The binder covers a surface of an SRPBCC domain-containing protein from Candidatus Bathyarchaeota archaeon where a helical stretch meets neighbouring loops. The helix mixes charged side chains with small and nonpolar ones, and the loops carry several aromatic rings.

Target sequence: MTTMEFKLTLNAPIETVWHTWTDSKDITNWFSPEAYIDPRMGGPYELYFDPSNHDHQSTKGCKITEIKPRTSLGFQWRGPDMFNETMNDPAPITFVHITFEVDSEKTHITVHHGGWGKGEKWEEAKAWHIRAWEGVLAGLEKYLG

The binder is an antibody Fv, with heavy (HC) and light (LC) variable domains.

Starting design: VH: EVQLVQSGAEVKKPGASVKVSCKASGYTSILDFSYWVRQAPGQGLEWIGEIFIVIKNANFNEKFKSRATLTVDTSTSTAYLELSSLRSEDTAVYYCARYGPGYYWGQGTLVTVSS VL: DIQMTQSPSSLSASVGDRVTITCKASQNIEKYLAWFQQKPGKAPKGLIRSASSLESGVPSRFSGSGSGTDFTLTISSLQPEDFATYYCQQYNSYPLTFGQGTKVEIK

Predicted structure:
Amino acid sequence: MTTMEFKLTLNAPIETVWHTWTDSKDITNWFSPEAYIDPRMGGPYELYFDPSNHDHQSTKGCKITEIKPRTSLGFQWRGPDMFNETMNDPAPITFVHITFEVDSEKTHITVHHGGWGKGEKWEEAKAWHIRAWEGVLAGLEKYLG
Amino acid sequence: EVQLVQSGAEVKKPGASVKVSCKASGYTSILDFSYWVRQAPGQGLEWIGEIFIVIKNANFNEKFKSRATLTVDTSTSTAYLELSSLRSEDTAVYYCARYGPGYYWGQGTLVTVSS
Amino acid sequence: DIQMTQSPSSLSASVGDRVTITCKASQNIEKYLAWFQQKPGKAPKGLIRSASSLESGVPSRFSGSGSGTDFTLTISSLQPEDFATYYCQQYNSYPLTFGQGTKVEIK
Repeated sequence: MTTMEFKLTLNAPIETVWHTWTDSKDITNWFSPEAYIDPRMGGPYELYFDPSNHDHQSTKGCKITEIKPRTSLGFQWRGPDMFNETMNDPAPITFVHITFEVDSEKTHITVHHGGWGKGEKWEEAKAWHIRAWEGVLAGLEKYLG
Repeated sequence: EVQLVQSGAEVKKPGASVKVSCKASGYTSILDFSYWVRQAPGQGLEWIGEIFIVIKNANFNEKFKSRATLTVDTSTSTAYLELSSLRSEDTAVYYCARYGPGYYWGQGTLVTVSS
Repeated sequence: DIQMTQSPSSLSASVGDRVTITCKASQNIEKYLAWFQQKPGKAPKGLIRSASSLESGVPSRFSGSGSGTDFTLTISSLQPEDFATYYCQQYNSYPLTFGQGTKVEIK
């Protein structure tokens, strides 16, 4: 089972980059249309991709599992509804972990997405998420300019 | 299930622009990707770019980045490719595709660029 | 850019033959490879995603294998409707890239 990994150097100071991942309003400029994040251990990390229905296409119910300000952030992940039988049953199975490092006047982040099961349906879920992460993280780069 | 219907064939002069539409019917997801491929006569497939519909972020093959625009109108479930500064080498069939639970392809739109 | 190289560029085969098409990536793409079938004048049709997962409605005579850089599409018993051009495509990283195609012709 392979953990996904993405590495980026972002054109912003670490405080700014940290804020884009941990502030409900800021994250809506690049990741999801709506969000509810309380950046504390066990706080919600909820991204709503369908604003008309927060129970679908969302990370509703996902919690922060690690938080060290400007250093690391971990949270549970729910996949899109089409992956409910694998990623979300009986509860969120996969998880995201991000490390943040200063790189001169920029910030280097490493995004890991782990907890993937085995089988054809899981491979489809992984494949979808690779495309989604690439799109979302490219959006973050553009947002930070 | 999902059907993608593209706009009709176009004949353009060098230097003009073309805008190809791709309307989706059936169930679709805001989490889908809409992407575009072209195929010149007798040639293989070439990826132009894609747009992640929910955040409307587009990514392009560098070859097209300066001349291509991808947009989506979620109220009509229609994606658009606009390609400007057309050259004869842009003569091709342009396909839209939608990636999500499955891969769905439009029927293709022939764009002919001639003087 | 990740280059995808297919082999052979074309082949001739008879109904009932076992056909094997290979696709090589210029760098590791794990299992993020799709196979498409295209008949003349038609849009491409998805056959396989994730290197080995058949798309809905695709006959079981089609199979895919491989990971990393080397991938194979196999048709176990060629049927008349299988004469077409086959493309691989990587979706591991941008830009998405296709192989040059393999034309399967009737002998």

Numbering runs sequentially along each chain, and residues without an HC or LC label belong to the target. Each mutant is built on the reference, the best design so far, and compared with it. All structures and binding effects described here are computed, and none has been measured.

## Mutant 1

What happens when HC T28D and HC I55V are made together?

Prediction: The pair underperforms the starting design in silico. One change adds a negative charge to CDR-H1, and the other shortens a nonpolar side chain in CDR-H2. Neither design can be placed reliably on the target, so contacts offer no explanation, and neither change can be blamed alone.

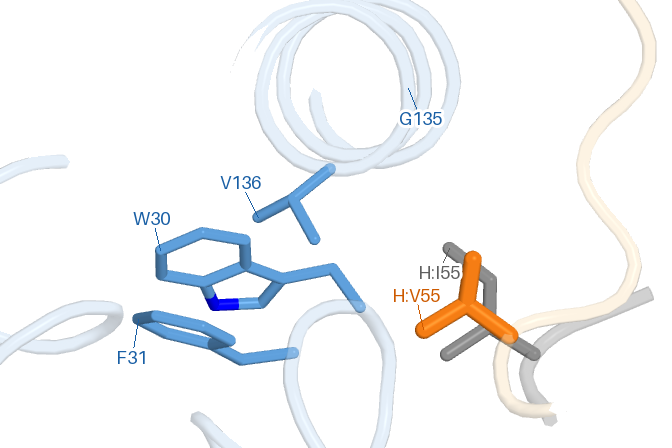
HC I55V is shown with the old side chain in gray, the new one in orange, and target W30, F31, G135 and V136 in blue. These views use one predicted model apiece and draw its polar contacts as dashes; the text follows the consensus of the predictions, so the two can differ.

## Mutant 2

How does HC F33Q fare when combined with LC L96D?

Prediction: In silico, this mutant underperforms the reference. Nonpolar side chains in CDR-H1 and CDR-L3 give way to an amide and an acid. The binding geometry is uncertain before and after, and the two effects cannot be separated.

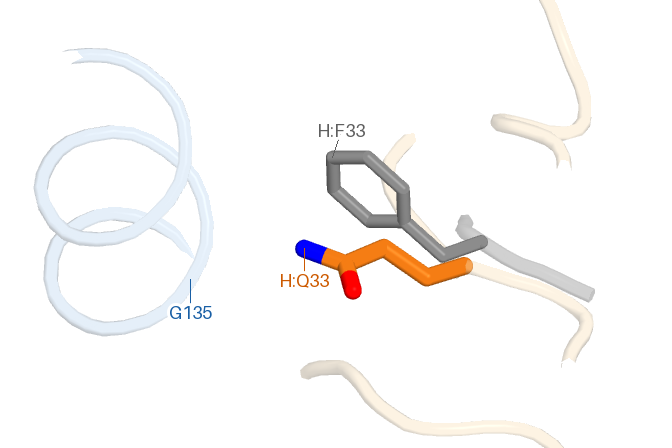
HC F33Q appears with target G135, the old binder overlaid on the new pose.

## Mutant 3

What does HC P101D do in CDR-H3?

Prediction: It performs about level with the reference in silico and is not kept. The proline version has no dependable placement, while the aspartate only grazes target M82. Trading a rigid ring for a charge brings no evident advantage.

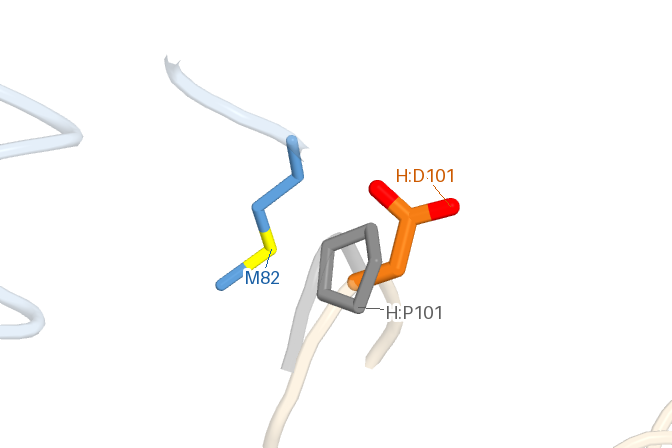
HC P101D is drawn with target M82.

## Mutant 4

What is the effect of LC N92L in CDR-L3?

Prediction: The leucine version underperforms in silico. A polar amide becomes a hydrocarbon of similar size, but with neither version settling clearly on the target, the cause stays open.

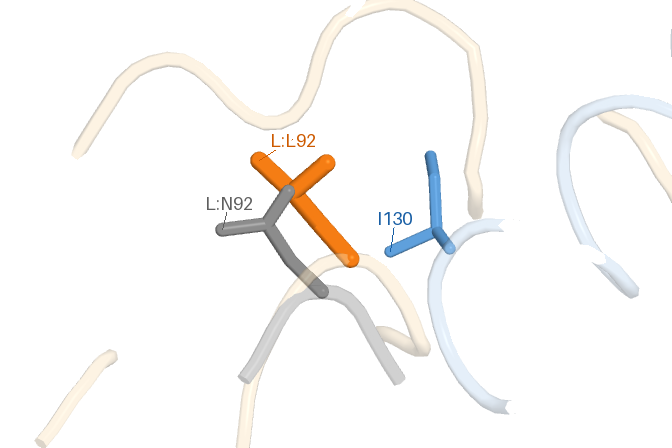
The view shows LC N92L and target I130.

## Mutant 5

How does the design respond to HC Y99D?

Prediction: It underperforms the reference in silico. CDR-H3 exchanges a broad aromatic ring for a short acid, which is generally costly to bury. Both modelled complexes are too uncertain to show whether that is the reason.

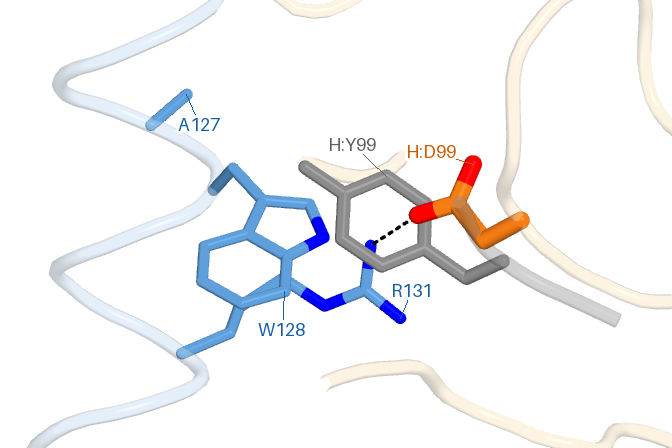
HC Y99D is pictured with target A127, W128 and R131.

## Mutant 6

What comes of enlarging a CDR-H2 side chain with HC V54F?

Prediction: The reference outperforms this mutant in silico. The position stays nonpolar and gains bulk, but there are no trustworthy contacts for valine or phenylalanine to account for the result.

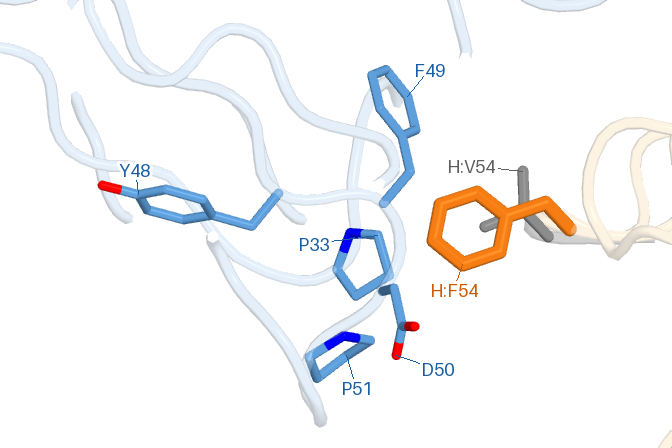
HC V54F is shown with target P33, Y48, F49, D50 and P51.

## Mutant 7

How does HC F33I compare with the reference?

Prediction: Isoleucine underperforms phenylalanine in silico. This CDR-H1 change keeps hydrophobic character while removing the flat ring, so shape may matter. That inference is tentative, since neither design docks convincingly.

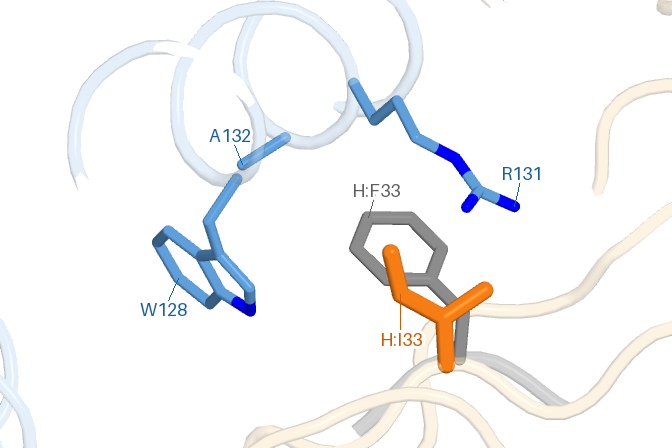
HC F33I appears with target W128, R131 and A132.

## Mutant 8

What follows from LC S50Y in CDR-L2?

Prediction: The mutant underperforms in silico, and the starting design remains the reference. Tyrosine keeps a hydroxyl but carries it on a much larger side chain. The interface is unresolved in both cases and gives no reason for the loss.

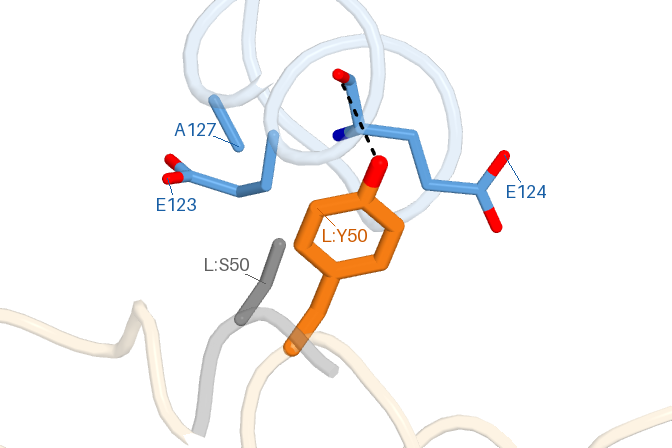
LC S50Y is drawn with target E123, E124 and A127.

## Mutant 9

What does HC L31M do in CDR-H1?

Prediction: It outperforms the starting design in silico by a wide margin and becomes the reference. With leucine, the binder has no well-defined position. With methionine, the side chain nestles against target F49, Q57, P80 and W128, and the residue makes a backbone hydrogen bond to W128.

Methionine is about as large as leucine but longer, unbranched and more flexible. That shape plausibly lets it fit where the target's loops meet the helix, anchoring the binder to both.

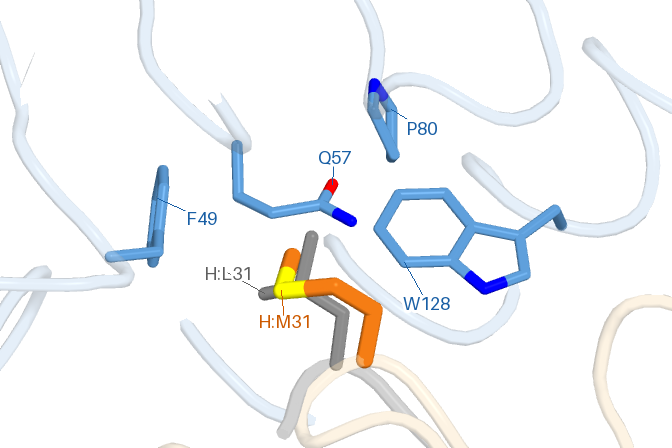
HC L31M is shown with target F49, Q57, P80 and W128.

## Mutant 10

With that methionine in place, how does HC I55H fare?

Prediction: The change underperforms in silico and is dropped. The CDR-H2 isoleucine rests against target V136. Histidine keeps that contact, reaches W30 and F31, and hydrogen bonds to the W30 backbone, while elsewhere LC S53 loses touch with target E120.

The added contacts do not explain a poorer result. One possibility is that burying a polar ring among nonpolar residues costs more than the hydrogen bond returns.

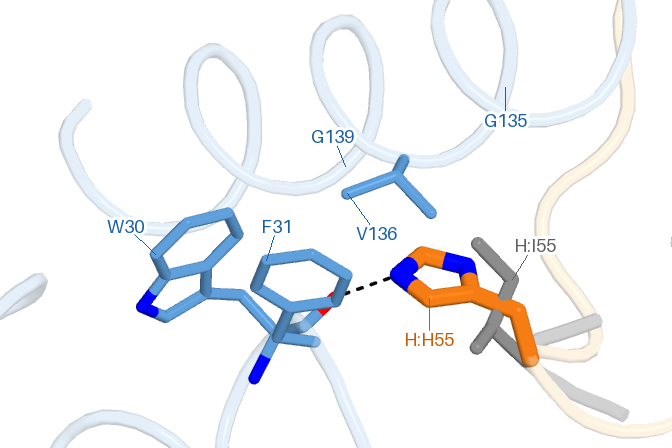
HC I55H is pictured with target W30, F31, G135, V136 and G139.

## Mutant 11

What happens when LC Y94F removes a hydroxyl from CDR-L3?

Prediction: This mutant outperforms the reference in silico and replaces it. Either ring lies against target E134, so the visible gains are elsewhere. HC N59 forms a hydrogen bond to the E134 backbone, and HC Y99 comes into contact with target W128. The hydroxyl seems dispensable, and removing it may let the heavy chain settle more closely on the helix.

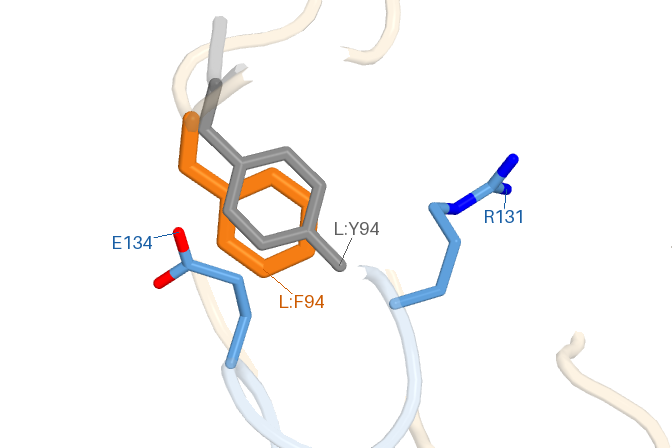
The view shows LC Y94F with target R131 and E134.

## Mutant 12

What is the effect of HC Y99L in CDR-H3?

Prediction: Leucine underperforms in silico, so the tyrosine stays. Tyrosine lies against both target W128 and R131, whereas leucine keeps only R131. Nearby, HC P101 also loses its contact with target M82. A broad ring probably spans the tryptophan and arginine better than a branched chain does, and it may help position the rest of the loop.

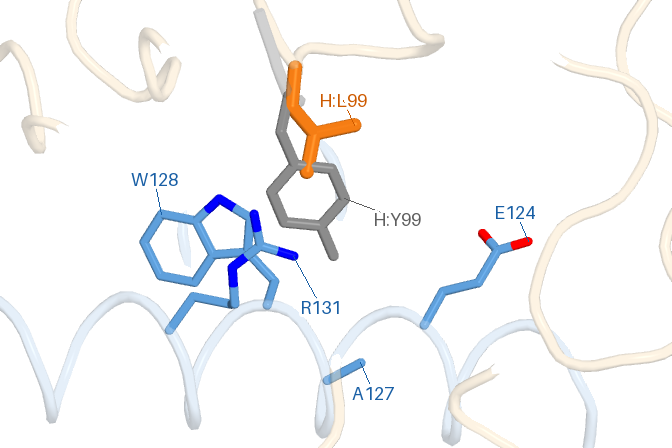
HC Y99L appears with target E124, A127, W128 and R131.

## Mutant 13

How do HC I55V and HC N57G behave together in CDR-H2?

Prediction: Together they outperform the reference in silico, and both are carried forward. Valine keeps the isoleucine's contact with target V136 and adds F31. The asparagine hydrogen bonds to the target G135 backbone and rests on G139, while glycine only brushes those residues. Elsewhere, HC N59 gains packing against E134 and LC Y32 a hydrogen bond to E123, though HC Y99 loses its packing against W128.

Smaller side chains may let the loop sit more comfortably over this glycine-bearing part of the helix. Neither change earns the credit alone, especially as HC I55V is also part of the underperforming pair in mutant 1.

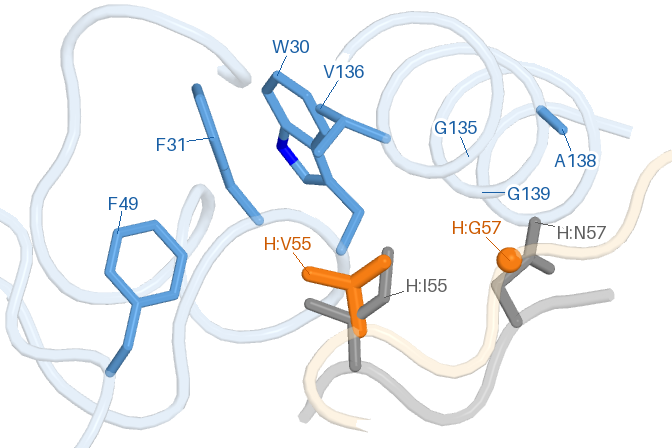
HC I55V and HC N57G are drawn with target W30, F31, F49, G135, V136, A138 and G139.

## Mutant 14

What does HC F33I do on the current reference?

Prediction: It underperforms in silico, as it does on the starting design, and is set aside. Phenylalanine covers target W128, R131 and A132, but isoleucine reaches only R131. HC Y99 regains W128, and LC S53 gains hydrogen bonds to target E120 and E124, yet these do not compensate. The likely reason is that a flat ring covers this face of the helix more fully.

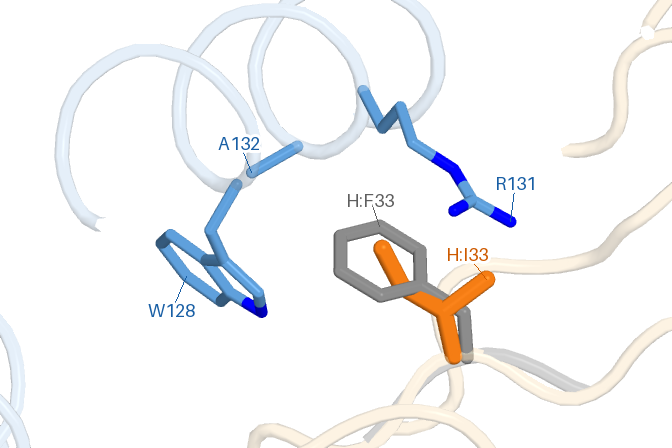
HC F33I is shown with target W128, R131 and A132.

## Mutant 15

What comes of LC Y91N in CDR-L3?

Prediction: In silico, the mutant outperforms the reference and takes its place. Tyrosine presses against target A127, while the smaller asparagine only skims A127, I130 and R131. Around it, HC Y99 recovers its contact with W128, HC Y103 hydrogen bonds to R131, and LC Y32 meets K126. LC E30 no longer sits close to the like-charged target E123. In exchange, HC V55 loses F31 and LC Y32 loses its hydrogen bond to E123.

Removing the ring may let the binder shift, drawing CDR-H3 onto the helix and easing repulsion between the glutamates.

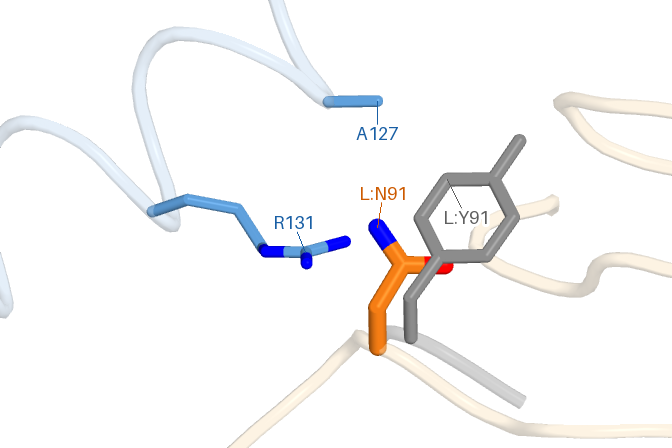
LC Y91N is pictured with target A127 and R131.

## The resulting design

The best design overall is mutant 15, which carries HC L31M, HC I55V, HC N57G, LC Y91N and LC Y94F. It far outperforms the starting design in silico, and its interface is predicted with confidence.

Final design: VH: EVQLVQSGAEVKKPGASVKVSCKASGYTSIMDFSYWVRQAPGQGLEWIGEIFIVVKGANFNEKFKSRATLTVDTSTSTAYLELSSLRSEDTAVYYCARYGPGYYWGQGTLVTVSS VL: DIQMTQSPSSLSASVGDRVTITCKASQNIEKYLAWFQQKPGKAPKGLIRSASSLESGVPSRFSGSGSGTDFTLTISSLQPEDFATYYCQQNNSFPLTFGQGTKVEIK

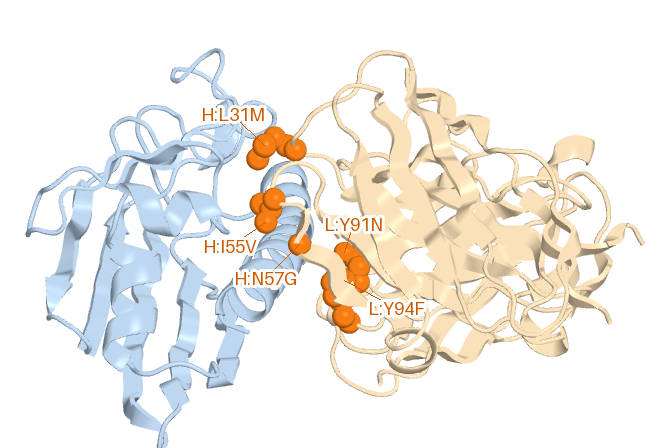
The whole final complex is shown with the target in pale blue, the binder in pale orange, and side chains that differ from the start as orange spheres.

## What does this target want from a binder?

Above all, the predictions favor a flexible, nonpolar methionine at HC 31, reaching target F49, Q57, P80 and W128. Along the helix they favor aromatic rings at HC F33 and HC Y99, both against target W128 and R131. HC F52, which no mutant tests, extends this cover to G135 and V136.

Polar contacts complete the modelled interface. Target R131 forms a salt bridge with HC E50 and a hydrogen bond with HC Y103, target E124 pairs with the framework residue LC R49, and HC N59 bonds to the target E134 backbone. Their importance is inferred from the structure alone.

Beside this core, the predictions favor trimmed side chains: phenylalanine at LC 94, asparagine at LC 91, and valine with glycine as a pair at HC 55 and HC 57. They argue against isoleucine at HC 33, leucine or aspartate at HC 99, and histidine at HC 55. On less certain structural evidence, they also disfavor large rings at HC 54 and LC 50 and leucine at LC 92. Extra hydrogen bonds alone do not ensure better predicted binding, and the favored designs keep the methionine and the aromatic rings gathered around target W128 and R131.